Scientist: The target is an archaeal NIPSNAP domain-containing protein, with this sequence: MAMYMLYKTTAKSSKEMDDLRVQFQEIYKRHNVDIVGFWTNADAEKEFFYMSRYENEGDYKRKVEELHSDEEYKRLTSKVKEARMDFQSTRLIPKWVAE

The starting minibinder is: GRPPTDAELERFIDNIIAELREIQPASAREVEAARGTPEFQEHAREFLARYMAHGLSANEAPADETVNLFVLEWRQRQ

Colleague: All structures and binding outcomes here are computed predictions, not measurements.

Scientist: Does E to I at position 22, in the binder's first helix, improve recognition of the target?

Colleague: No, predicted recognition is essentially unaffected. Neither version has a reliable placement on the target, so there are no contacts to compare. The starting design remains our template.

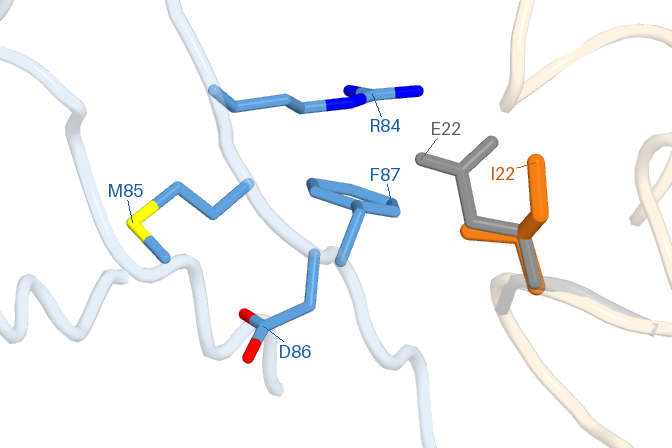
E to I at binder position 22, with the old side chain gray, the new one orange, and target R84, M85, D86 and F87 blue. Dashes in these pictures mark polar contacts in a single prediction; some don't hold up in repeat predictions, and the text doesn't count them.

Scientist: Does N to Q at position 68, in the fourth helix, give better affinity than the template has?

Colleague: No, predicted affinity is poorer. The amide reaches one carbon farther, but with the placement still uncertain, the cause is unclear.

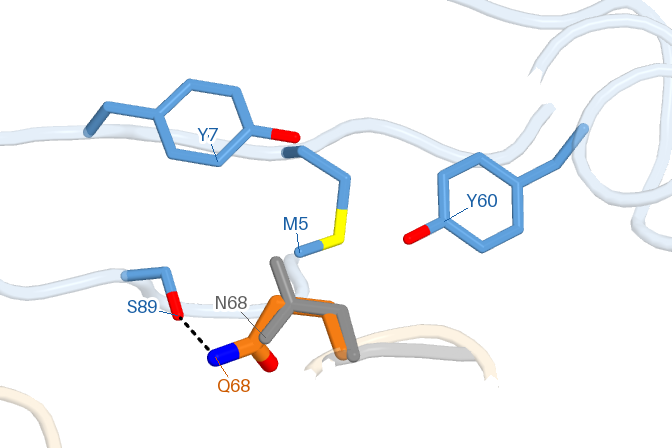
N to Q at position 68, with target M5, Y7, Y60 and S89.

Scientist: Tell me whether L to Y at position 69, next door, improves affinity.

Colleague: No, computed affinity drops. This aromatic mutant also lacks a dependable pose, so no particular contact can be blamed.

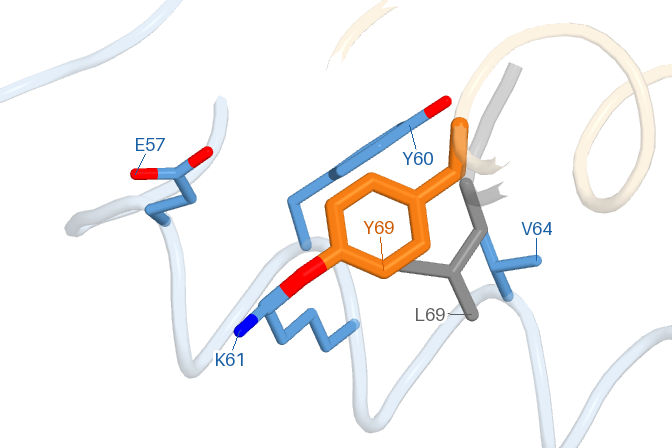
L to Y at position 69, with target E57, Y60, K61 and V64.

Scientist: With Q to E at position 24, in the loop after the first helix, does the binder become less sticky?

Colleague: No, it is predicted to be about equally sticky. Adding a negative charge leaves the docking unresolved.

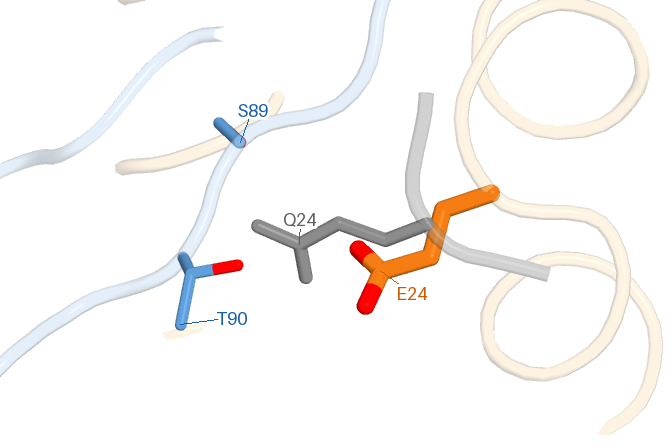
Q to E at position 24, with target S89 and T90.

Scientist: Is binding lower or higher after Q to H at position 24?

Colleague: Neither; modelled binding is essentially the same. An imidazole ring settles the pose no better than the acid does, so Q24 stays.

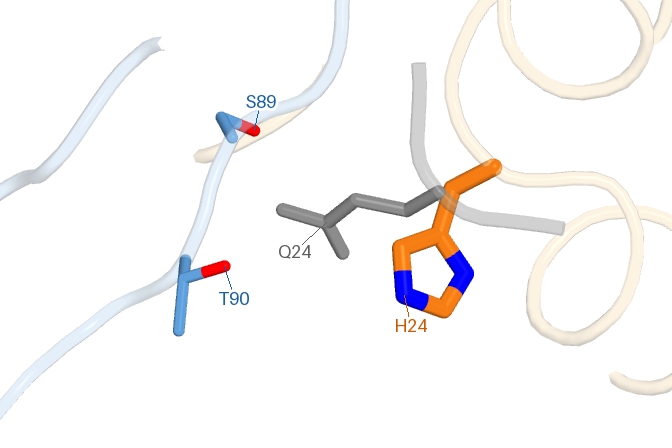
Q to H at position 24, with target S89 and T90.

Scientist: Does Q to V at position 76, late in the fourth helix, improve recognition?

Colleague: No, predicted recognition hardly changes. Without a trustworthy complex, that says little about what this position needs.

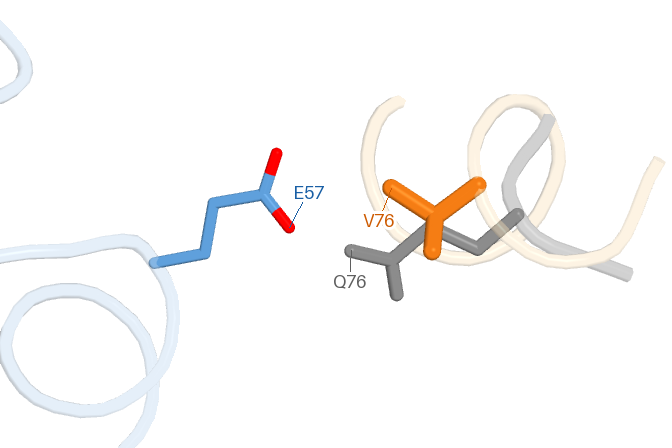
Q to V at position 76, with target E57.

Scientist: Does I to M at position 23, at the end of the first helix, give better affinity than the template has?

Colleague: Yes, far better predicted affinity, and a credible pose emerges. M23 rests against target F87, and its backbone hydrogen-bonds to that of target S89. Methionine is flexible and lacks isoleucine's branch near the backbone, which may let the chain lie closer to this strand. This mutant becomes the template.

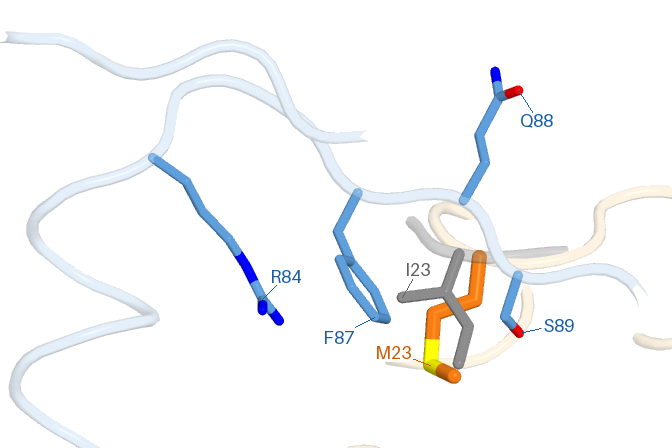
I to M at position 23, with target R84, F87, Q88 and S89.

Scientist: Binder L69 now sits against Y60, K61 and V64 on a target helix. Does L to V at position 69 improve affinity?

Colleague: No, predicted affinity drops. Valine touches the same residues, and binder Y51 gains contact with target H68, but binder H54 loses that contact and its hydrogen bonds to target E65 and S69. The shorter side chain may shift how the helices meet. We keep leucine.

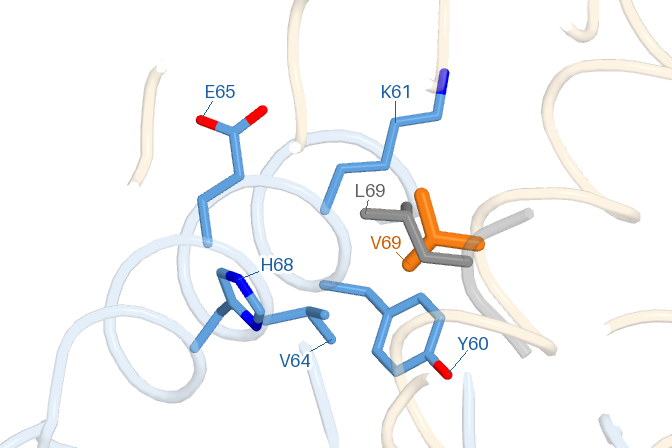
L to V at position 69, with target Y60, K61, V64, E65 and H68.

Scientist: Binder N68 touches target M5 and hydrogen-bonds to target S89. With N to A at position 68, is the binder less sticky?

Colleague: Yes, much less sticky in the prediction, and the pose is no longer reliable. Alanine's methyl group cannot make that hydrogen bond, which may be part of the reason.

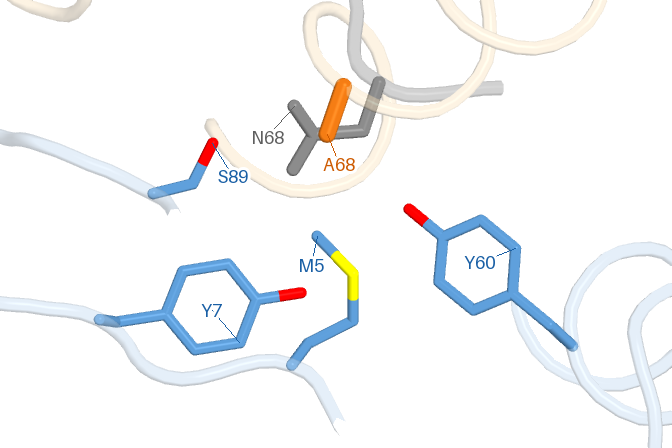
N to A at position 68, with target M5, Y7, Y60 and S89.

Scientist: D64, at the start of the binder's fourth helix, forms a salt bridge with target R84 and touches F87. Is binding lower or higher after D to E at position 64?

Colleague: Lower, as modelled. Glutamate keeps both partners, and binder Y51 and H54 gain contacts, but H54 and L56 lose their hold on target K74. The extra length may nudge the binder out of position, though the mixed changes offer no clear explanation.

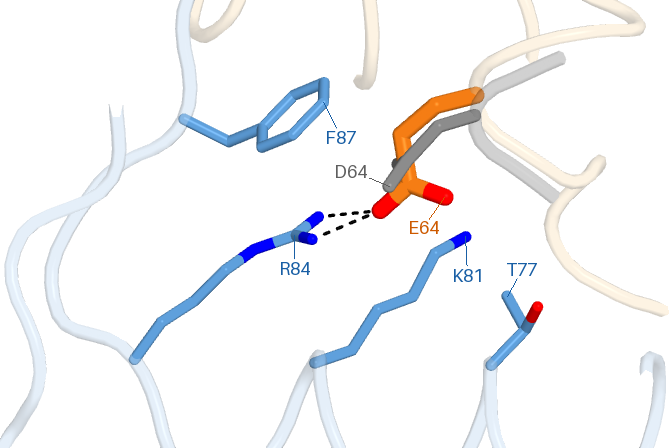
D to E at position 64, with target T77, K81, R84 and F87.

Scientist: Binder L72, on that same helix, nestles against target E57, Y60, K61 and R91. Does L to Y at position 72 improve recognition?

Colleague: No, predicted recognition worsens sharply, and the placement becomes uncertain. A rigid phenol ring is probably too bulky for the space leucine fills.

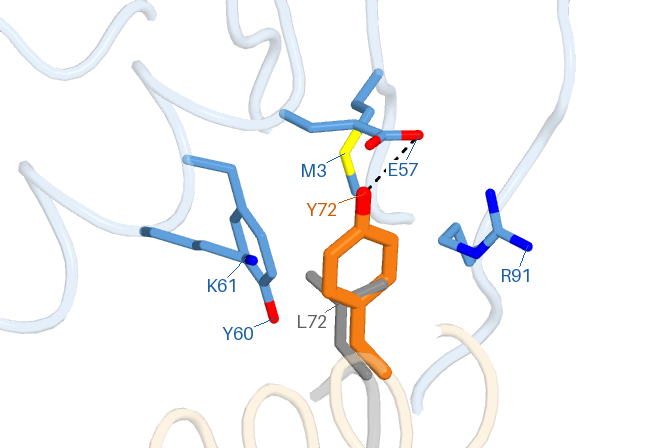
L to Y at position 72, with target M3, E57, Y60, K61 and R91.

Scientist: The template still has D64, paired with target R84 and touching F87. Does D to W at position 64 give better affinity?

Colleague: Yes, better predicted affinity. Tryptophan lodges among target Y7, F24, T77, V80 and F87 and hydrogen-bonds to Y50, while binder E19 and E22 take over the salt bridging to R84. Filling this largely hydrophobic pocket seems to outweigh the loss of binder H54's hydrogen bonds to target E65 and S69. W64 joins M23 in the template.

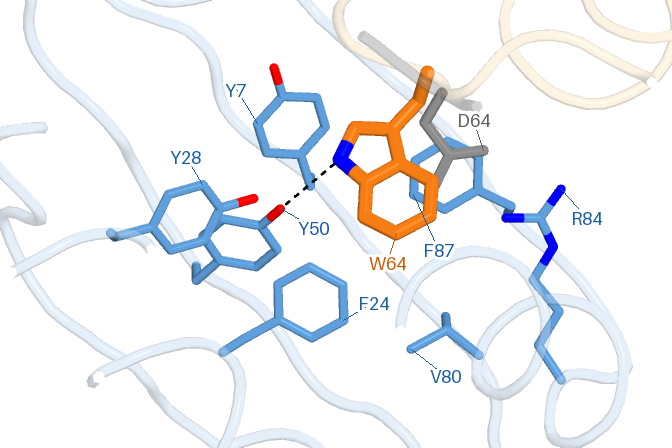
D to W at position 64, with target Y7, F24, Y28, Y50, V80, R84 and F87.

Scientist: Binder N68 still meets target M5 and S89. Tell me whether N to K at position 68 improves affinity.

Colleague: No, computed affinity falls steeply, and no convincing pose remains. Lysine can donate hydrogen bonds, but its length and charge probably fit poorly here.

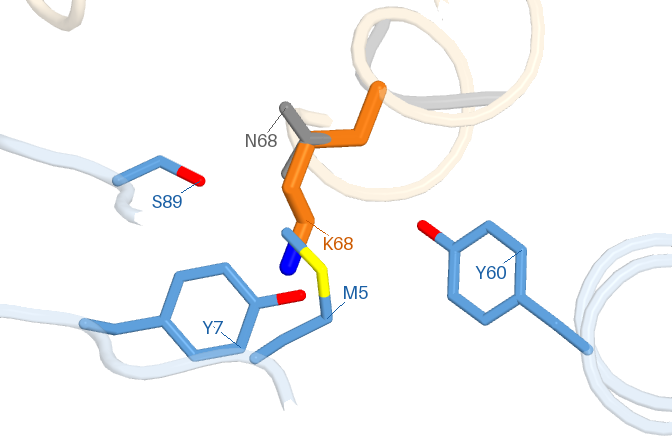
N to K at position 68, with the mutant laid onto the earlier design's pose beside target M5, Y7, Y60 and S89.

Scientist: In this template, binder Q76 hydrogen-bonds to target E57. With Q to V at position 76, is the binder less sticky?

Colleague: Yes, it is predicted to be less sticky. Valine only grazes E57 and cannot replace the bond. Binder L72 gains contact with target R91, while M23 loses its packing against S89. The same mutation looks neutral in the starting design, perhaps because there is no settled interface there to disrupt.

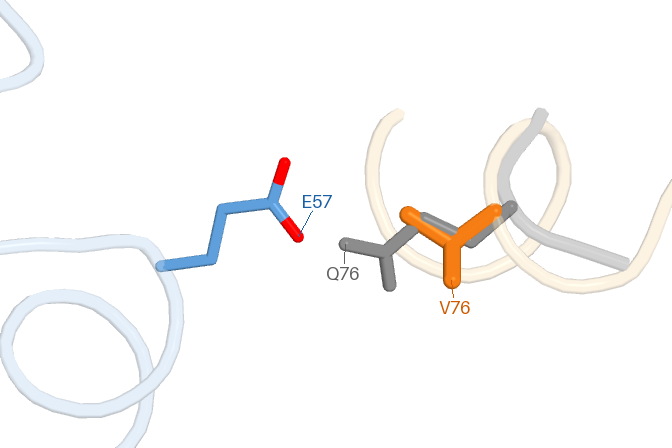
Q to V at position 76, with target E57.

Scientist: Is binding lower or higher after N to W at position 68, where asparagine touches target M5 and bonds to S89?

Colleague: Much lower, by prediction. Yet tryptophan keeps both interactions and adds packing against target Y60 and S89. Elsewhere, binder Q24 loses packing against S89, and binder G55's backbone loses a hydrogen bond to target K74. The ring may push the partners out of alignment. Given the A, Q and K mutants too, this site seems to need asparagine's compact shape as well as its hydrogen bond.

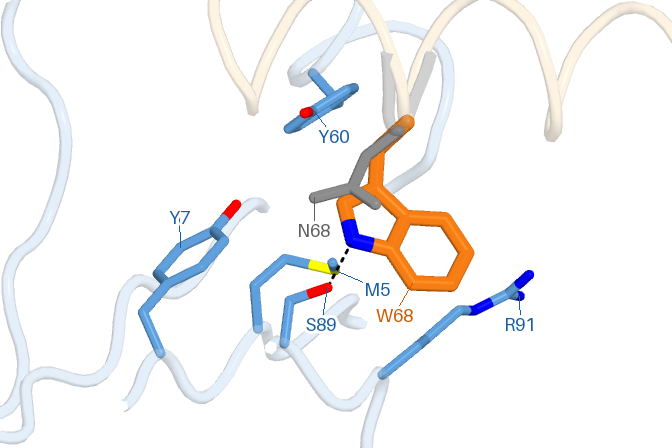
N to W at position 68, with target M5, Y7, Y60, S89 and R91.

Scientist: E19, in the binder's first helix, has a salt bridge with target R84. Does E to Y at position 19 improve recognition?

Colleague: Yes, predicted recognition improves. Tyrosine hydrogen-bonds to R84 and lies against target K81 and F87. Binder M23 also gains contact with target Q88, and H54 regains its bond to S69, although E22 loses its salt bridge to R84. The ring probably helps by covering nonpolar surface while keeping a polar link. Y19 enters the template.

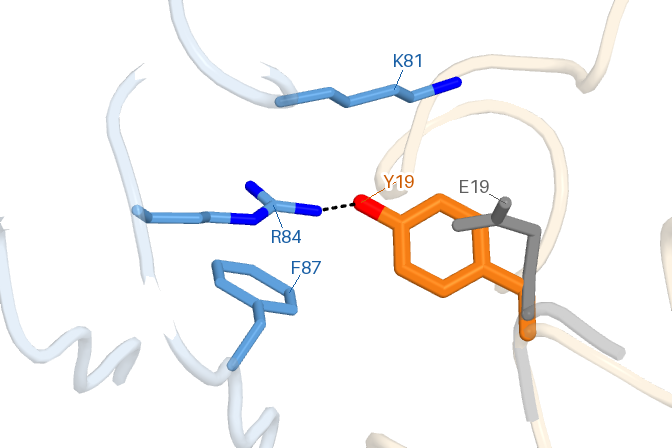
E to Y at position 19, with target K81, R84 and F87.

Scientist: Which design is best overall?

Colleague: The one combining I to M at position 23, D to W at position 64 and E to Y at position 19. It has a confidently modelled interface and far better predicted binding than the start: GRPPTDAELERFIDNIIAYLREMQPASAREVEAARGTPEFQEHAREFLARYMAHGLSANEAPAWETVNLFVLEWRQRQ

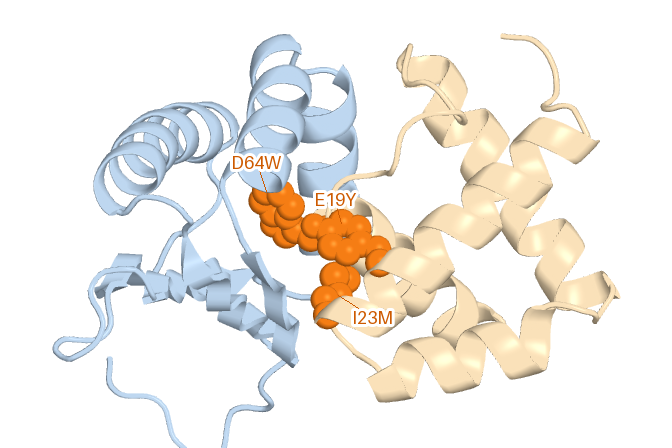
The final complex, with the target pale blue, the binder pale orange, and side chains that differ from the start as orange spheres.

Scientist: What does this target want from a binder?

Colleague: The predictions favor hydrophobic side chains around target F87: a flexible methionine at binder position 23, a tryptophan filling the pocket at 64, and a tyrosine at 19 that also bonds to target R84. At both 19 and 64, an aromatic ring is preferred to an acid, despite the salt bridge given up.

Along the binder's fourth helix, they favor a compact asparagine at 68 for target S89, leucines at 69 and 72 against the target's helix, and glutamine at 76 for target E57. Binder H54 and E65 add polar contacts in the model, though no mutant tests them.

The changes to avoid are replacing N68, shortening or enlarging L69, putting a bulky ring at 72, lengthening the acid at 64, and removing the hydrogen bond at 76. Extra bulk appears to pay only where the target has room for it.